The binder covers a patch on a bacterial NUDIX hydrolase made of one face of a helix, a short strand and the neighbouring loops. An exposed phenylalanine and an isoleucine offer hydrophobic surface there, among threonines and charged side chains.

The target sequence is: MVRPSSTIGRPPMLRKLPMRVIATYWRYTRGATLGAQGVVIDEAGRVLLVRHGYRPGWHFPGGGIEWRETAETALTRELFEEAGVILKGPARLHGFFANFAAMPNDHVALFVASEWERPRVPKPNHEIAESRFFARDELPEGTVAPVKRRLAEILDGAPVDATW

The binder is a nanobody that starts as: QVQLVESGGGLVQAGGSLRLSCAASGFTLSNSNTHWYRQAPGKEREWVAAIFPGDGKTHYADSVKGRFTISRDNAKNTVYLQMNSLKPEDTAVYYCNVNVFGGGTVFGNYWGQGTQVTVSS

In silico complex, binder last:
């Protein structure tokens, strides 16, 4: 049911709510989670993937955007922590994808790295079991479908999907 | 004008300590990724430590973990590398490197001129 709303004739205080009240209402009614993932491709065309200890499959390196963190900061942090990658140039935003099958109201921003170095490979830990470069025609068993879809978009010119 | 100036190097005996400083001007370190690198004569430059924006997460190369501590003083716009239990193999020129992000790009990759650390046996 749509209720009519008119600011004409209402007392001024009823027309205005402090932004902090509106923002609190939005936090409880419009909550979303955001992730940032990175595509890193070496000079041989191999793709960097990670395998997590707590979920199956091989994925792009990345993770959740933390409270008051920019997507770029989350990207650089996750690339370094999960795969030992330090960005040395800009990262292009490839797309922003709905990931509702995995988590309610989750979204993923996927970036493509341009210049980078990898001074070390991180040792396995409770979050990341392995991080490796794979030739595209030799992707490991258990590579998740979103990885394959995004690579087709980035490398083969496939139409960019709205979903992860 | 963006500048990074390292200082605090010197000669020290094995087992000793030094504190390196990387003072920045022309931009704010609290919103930047800061790394320390080192380069020994005749060798390739190697990554040593990192500190990230926000909560200031830190990371270290295995060769220095437990001996070196990276930290940031936002009021002085300066990053430090506290080096304890120094070994002769830590002898190198130490460089600070800053990556500055803005507007959806990594648009600044800055290096200081370096400071010499020499550890005698």
């Amino acid at each position: 049911m749509v209720r009519p709303s008119s600011t004409i004739g209402r007392p001024p205080m009823l027309r205005k709510l402090p932004m902090r009240v509106i923002a609190t209402y939005w936090r409880y009614t419009r909550g979303a989670t955001l992730g940032a993932q990175g595509v890193v491709i070496d000079e041989a065309g191999r793709v960097l993937l990670v395998r997590h200890g707590y979920r199956p499959g091989w994925h792009f390196p990345g993770g959740g955007i933390e409270w008051r963190e920019t997507a770029e900061t989350a990207l650089t942090r996750e690339l370094f922590e999960e795969a030992g990658v330090i960005l040395k140039g800009p990262a292009r935003l490839h797309g922003f994808f709905a990931n509702f099958a995995a988590m309610p109201n989750d979204h993923v921003a996927l970036f493509v790295a341009s210049e980078w170095e990898r001074p070390r490979v991180p040792k396995p830990n409770h979050e990341i079991a392995e991080s490796r470069f794979f030739a595209r025609d030799e992707l490991p068993e258990g590579t998740v479908a979103p990885v394959k879809r995004r690579l087709a978009e980035i490398l083969d010119g496939a139409p960019v999907d709205a979903t992860w | 004008q963006v500048q990074l100036v390292e200082s605090g190097g010197g000669l020290v005996q094995a087992g000793g300590s030094l504190r390196l400083s990387c003072a920045a001007s022309g931009f704010t370190l609290s919103n930047s990724n800061t790394h320390w690198y080192r380069q020994a004569p005749g060798k390739e430059r190697e990554w040593v430590a990192a500190i990230f924006p926000g909560d200031g997460k830190t990371h270290y190369a295995d060769s220095v973990k437990g001996r070196f501590t990276i930290s940031r003083d936002n009021a002085k716009n300066t990053v430090y590398l506290q080096m304890n239990s120094l070994k002769p193999e830590d002898t190198a020129v130490y460089y600070c490197n800053v990556n500055v992000f803005g507007g959806g790009t990594v648009f600044g990759n800055y290096w200081g001129q370096g400071t010499q650390v020499t550890v005698s046996s």

Every structure and effect on binding here comes from a prediction model's assessment of the interface, not from measurement. Residues are numbered sequentially along each chain rather than by an antibody scheme.

At the outset, the binder's W47, F52 and H59 gather around target F80, and its H35 lies against target I86. From CDR3, N97 hydrogen-bonds to target K88 on the strand, while F101 rests on target T76 in the helix.

Design 1, K57R+N109S, ranks higher than the start and becomes the current lead. In CDR2, the arginine keeps the lysine's salt bridge to target E81, adds one to E66 and lies against R77 despite their like charges. In CDR3, serine only grazes target K88, as asparagine did. Either substitution could be responsible.

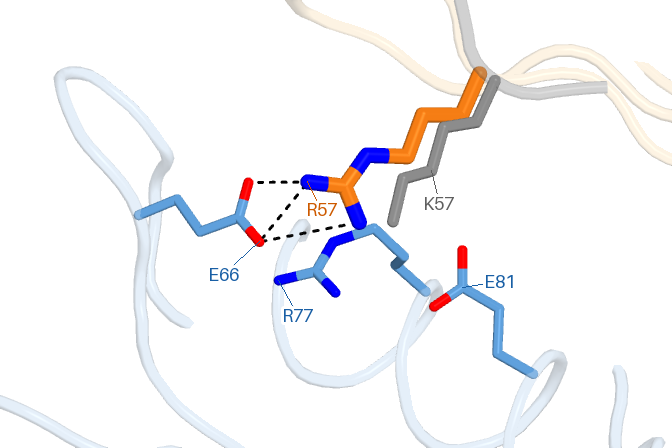
K57R beside target E66, R77 and E81, with the old side chain gray, the new one orange and target residues blue. Here and below, any dashes link polar atoms that lie close in one sampled model; the text counts only contacts that most of the models share.

With R57K+F107H, design 2 improves the modelled interface and takes the lead. The restored lysine pairs only with target E81. In CDR3, H107 just brushes target P90, whereas F107 covered K88, G89 and P90, and binder F101 takes over that stretch. The arginine's extra salt bridge appears dispensable, and F107H and N109S go forward.

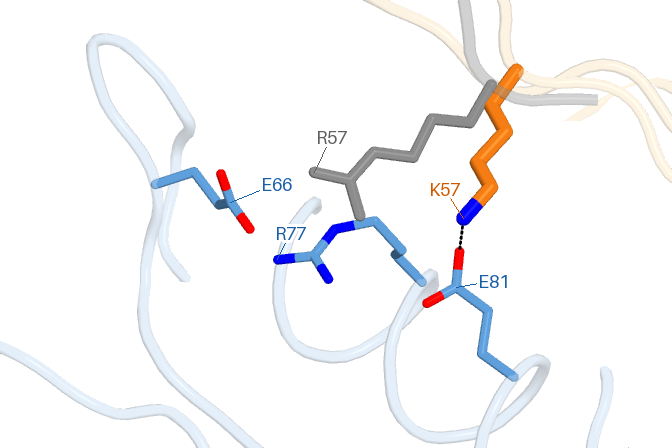
R57K with target E66, R77 and E81.

Design 3, V106L+H107V, is predicted to be harmless but no help, so the lead stands. Leucine reaches target L87 and G89, where the shorter valine had no stable contact, and V107 lets go of P90. Binder F101 shifts from the strand toward target T73, so gains and losses may cancel.

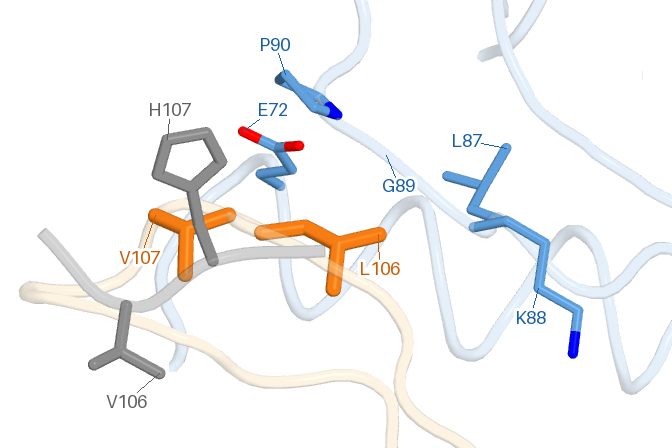
V106L+H107V near target E72 and L87 to P90, with the old binder laid onto the new pose.

Computed binding goes down sharply for design 4, N99G+F101A+G108L+S109I, which has no reliable placement on the target. In the current lead, these CDR3 positions hold the strand: N99 leans on target K88, F101 spans E72 and L87 to P90, and S109 makes a main-chain hydrogen bond with K88. Stripping the side chains from 99 and 101 plausibly undermines that hold.

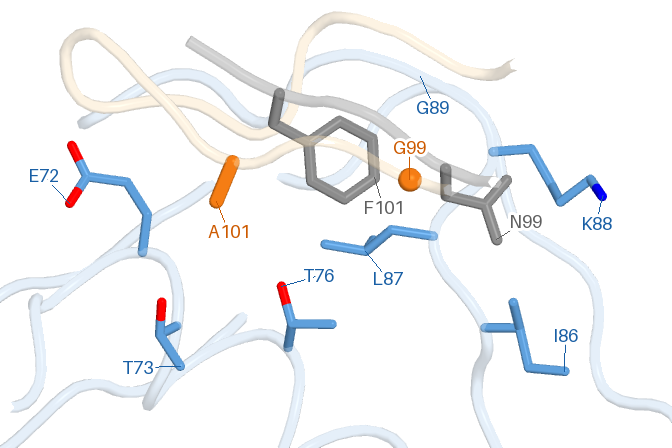
F101A and N99G facing target E72, T73, T76 and I86 to G89.

Design 5, N99Q+T105S, ranks far lower than the current lead. Q99 trades packing against target K88 for a hydrogen bond to the L87 backbone, and S105 bonds to target E72 and A91, where threonine had no lasting partner. Binder F101 loses L87 to G89, but it did so in design 3 without penalty, so the contacts do not explain the drop.

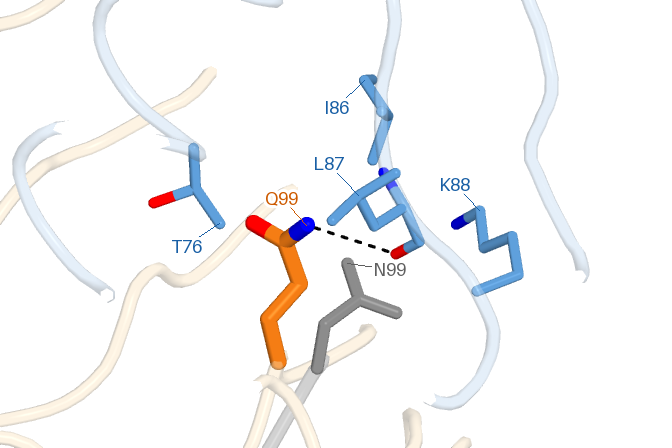
N99Q among target T76, I86, L87 and K88.

F52Q+F101L+G108K+S109R, design 6, is much inferior by the score, and its pose is uncertain. It removes the CDR2 ring that lay on target T76, R77 and F80, as well as the ring at 101. It also puts positive charges where CDR3 met target K88, so lost packing and repulsion may both contribute.

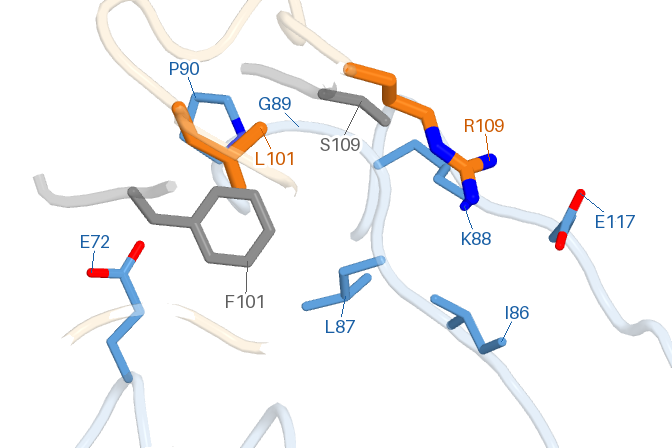
F101L and S109R laid onto the earlier design's pose, near target E72, I86 to P90 and E117.

In design 7, N97L+S109Y, the modelled interface deteriorates severely, leaving no dependable pose. Leucine cannot make N97's side-chain hydrogen bond to target K88, and tyrosine may be too large where binder S109 pairs with that residue's backbone.

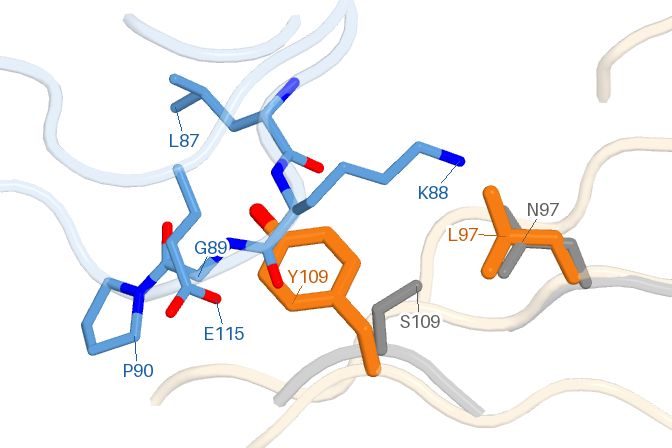
N97L+S109Y laid onto the earlier design's pose, beside target L87 to P90 and E115.

Design 8, N99Q+G102R+V106L+H107V, is superior by the score, and all four substitutions enter the current lead. Q99 lies against target I86 and hydrogen-bonds to the L87 backbone. L106 covers target L87 and G89 while its own backbone bonds to E72. R102 and V107 make little or no contact. Binder F101 moves onto the helix, and H35 and A50 meet target F80. Since V106L+H107V was neutral and N99Q fared badly alongside T105S, the benefit seems to depend on the combination.

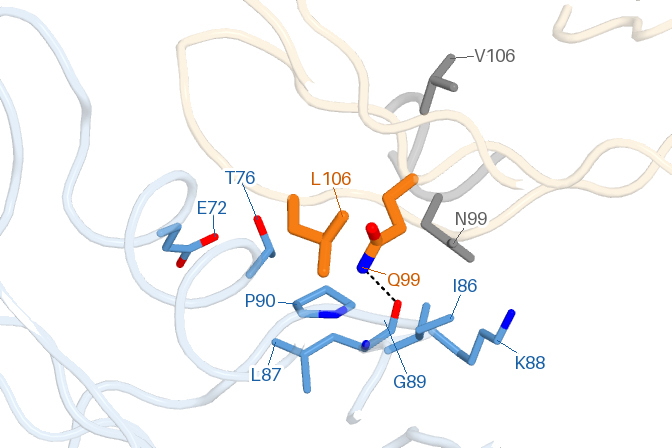
N99Q and V106L with target E72, T76 and I86 to P90.

L106I+G108L, design 9, is predicted to be very harmful. I106 gives up target E72, L87 and G89 for a glancing touch on P90, L108 finds no partner, and binder S109 loses its main-chain bond to K88. A β-branched residue at 106, or a side chain in place of glycine, may distort the loop.

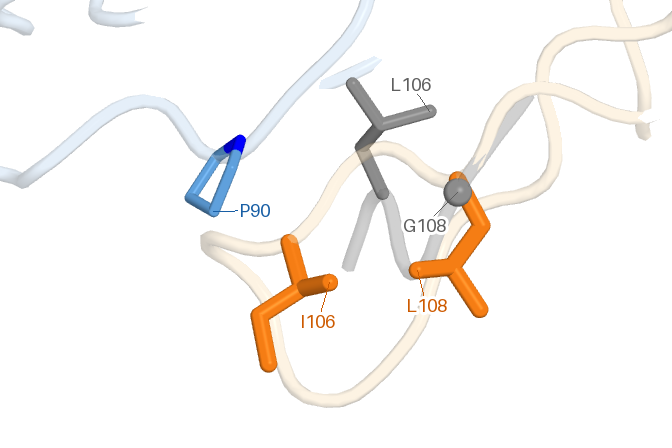
L106I+G108L near target P90, with the old binder laid onto the new pose.

Design 10, H59E+G104S, ranks far lower and cannot be placed with confidence. H59 in CDR2 sat against target F80 and E81, so glutamate would face a like charge. G104 bonded to target T70 through its backbone, perhaps in a conformation that serine disfavors.

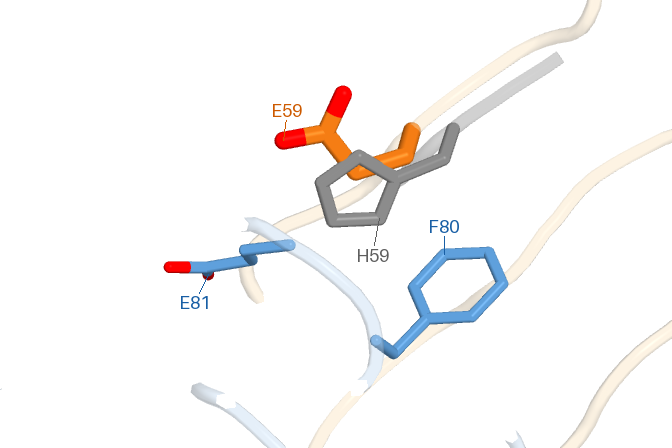
H59E beside target F80 and E81.

For design 11, Q99M+F101S, computed binding goes down. Methionine touches target I86 and K88 but lacks the amide that bonded to L87. Serine leaves the ring's site on target E72, T73 and T76 vacant, and binder N33 loses its hydrogen bond to T76.

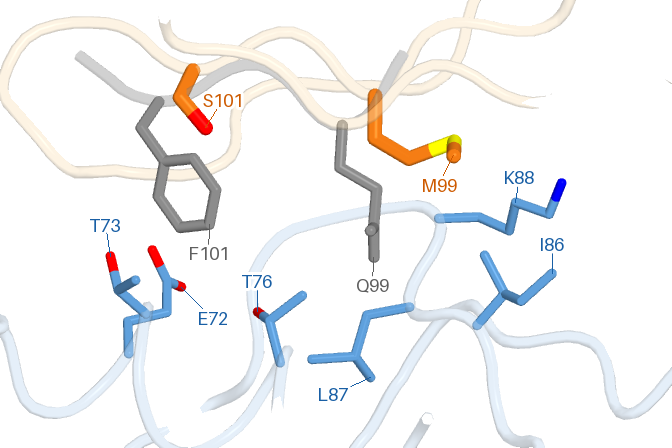
Q99M+F101S with target E72, T73, T76 and I86 to K88.

The modelled interface deteriorates greatly in design 12, F101N+G104S. N101 only skims target T73, and S104 loses the backbone bond to T70. Binder N33 and T105 also release the helix, which suggests that these contacts support one another.

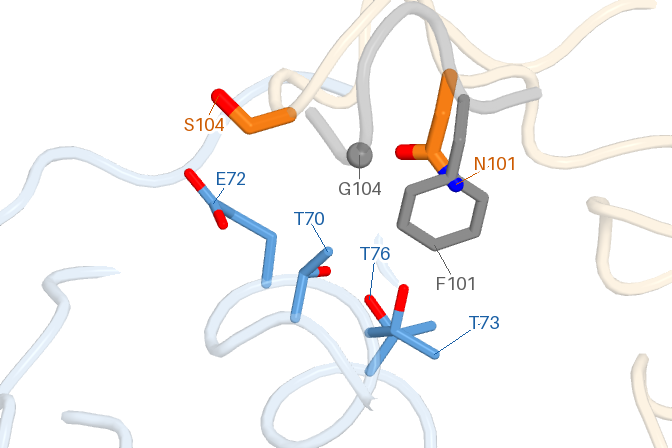
F101N+G104S against target T70, E72, T73 and T76.

Design 13, H35W+T105Q+L106I+G108W, is far inferior by the score. In CDR1, W35 meets the same target F80 and I86 as histidine did. In CDR3, Q105 and I106 loosen the hold on target E72, W108 gains nothing, and N97's bond to K88 disappears. The trouble probably lies in that loop, though no single substitution can be blamed.

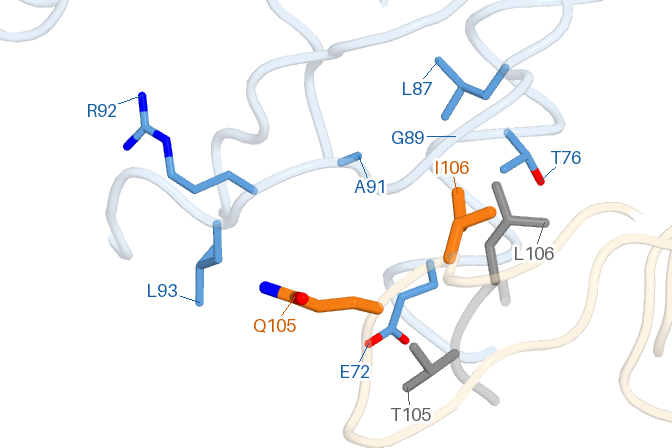
L106I and T105Q near target E72, T76, L87, G89, A91 and R92.

A50I+Q99N, design 14, ranks lower than the current lead. I50 in CDR2 still touches target F80, but binder H35 no longer does, perhaps through crowding. The shorter N99 keeps the bond to target L87 but loses I86.

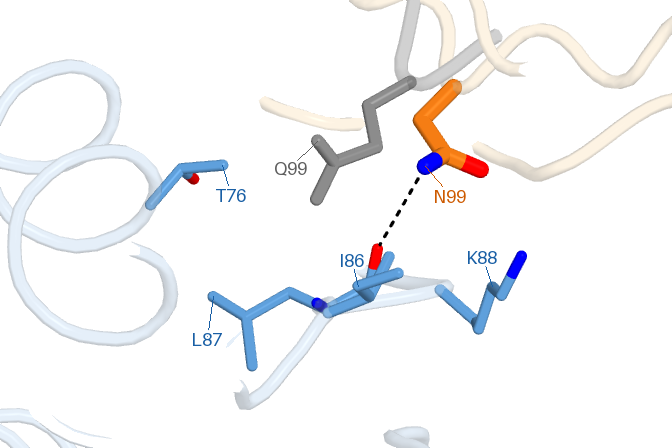
Q99N with target T76, I86, L87 and K88.

Design 15, K57R+G104T+L106I+S109F, sends computed binding far down. R57 again adds the salt bridge to target E66, yet T104, I106 and F109 lose the backbone hydrogen bonds to target T70, E72 and K88, respectively. Packing on the strand survives, which points to main-chain geometry as the likelier problem.

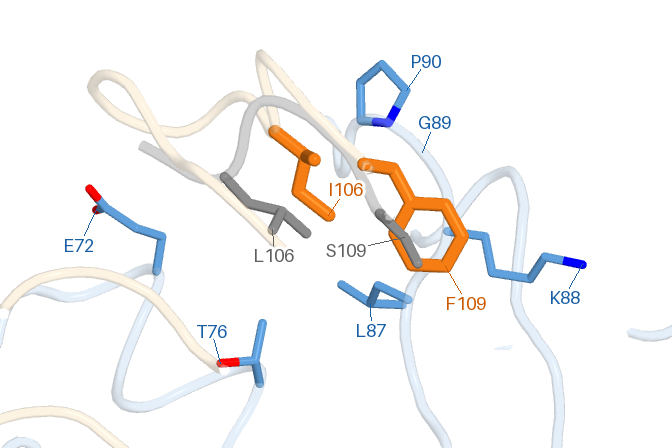
L106I and S109F beside target E72, T76 and L87 to P90.

Design 16, F52N+F101G, is predicted to be strongly harmful and yields no trustworthy pose. Both lost rings lay on the target helix, F52 on R77 and F80, and F101 on E72, T73 and T76. Asparagine and glycine presumably cannot cover that surface.

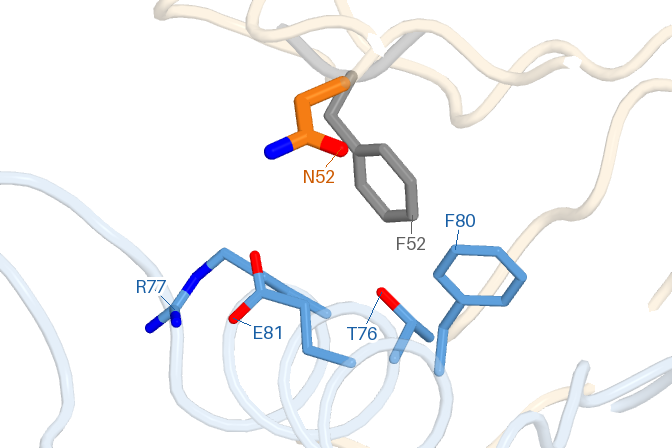
F52N laid onto the earlier design's pose, near target T76, R77, F80 and E81.

N33A+H35F+F101A+L106N, design 17, ranks much lower, with its placement unresolved. It removes the side chains at 33 and 101 that engaged target T76, changes the ring over F80 and I86, and turns the leucine on L87 and G89 polar. Their separate effects cannot be told apart.

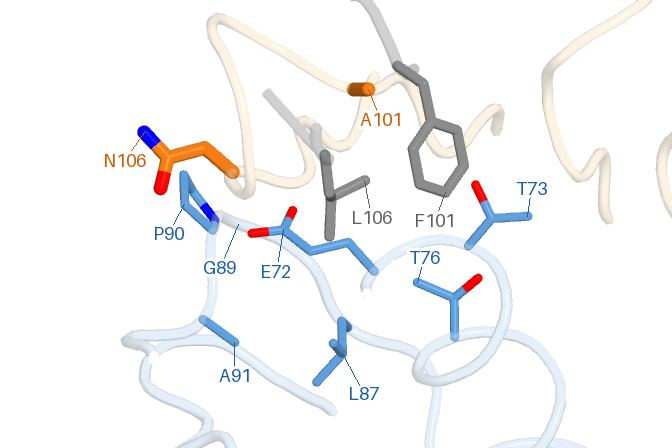
L106N and F101A laid onto the earlier design's pose, near target E72, T73, T76, L87 and G89.

The best overall is design 8, which ranks far higher than the start and differs from it by N99Q+G102R+V106L+F107V+N109S, all in CDR3.

Its sequence is: QVQLVESGGGLVQAGGSLRLSCAASGFTLSNSNTHWYRQAPGKEREWVAAIFPGDGKTHYADSVKGRFTISRDNAKNTVYLQMNSLKPEDTAVYYCNVQVFRGGTLVGSYWGQGTQVTVSS

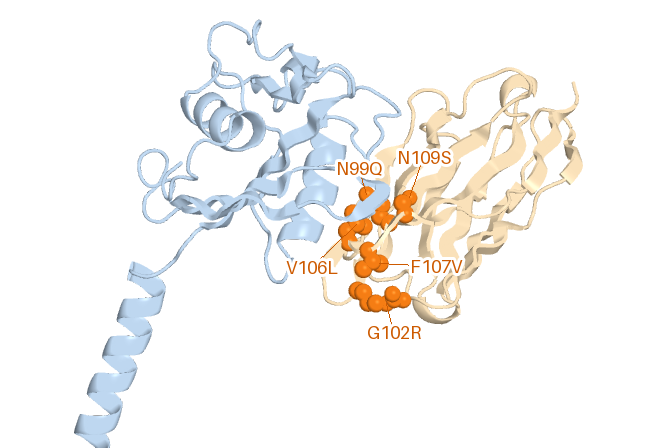
The final complex, with the target pale blue, the binder pale orange and side chains that differ from the start as orange spheres.

Against this target, the predictions favor aromatic cover for the helix: binder H35, W47, F52 and H59 around target F80, a small A50 among them, and F101 over target E72, T73 and T76. Every design that replaces F101 ranks lower, though always with other substitutions present. Along the strand, they favor amides at binder 97 and 99 to bond with target K88 and L87, leucine at 106, and a small serine at 109, where the backbones pair. Binder N33 and Y37 add hydrogen bonds to target T76 and E117, while K57 and D62 form salt bridges with E81 and K123.

Judging from combined substitutions, the predictions disfavor replacing the binder's glycines at 104 and 108, isoleucine at 106, bulk at 109, and like charges beside target E81 or K88. They favor preserving CDR3's backbone hydrogen bonds over adding larger side chains or another salt bridge.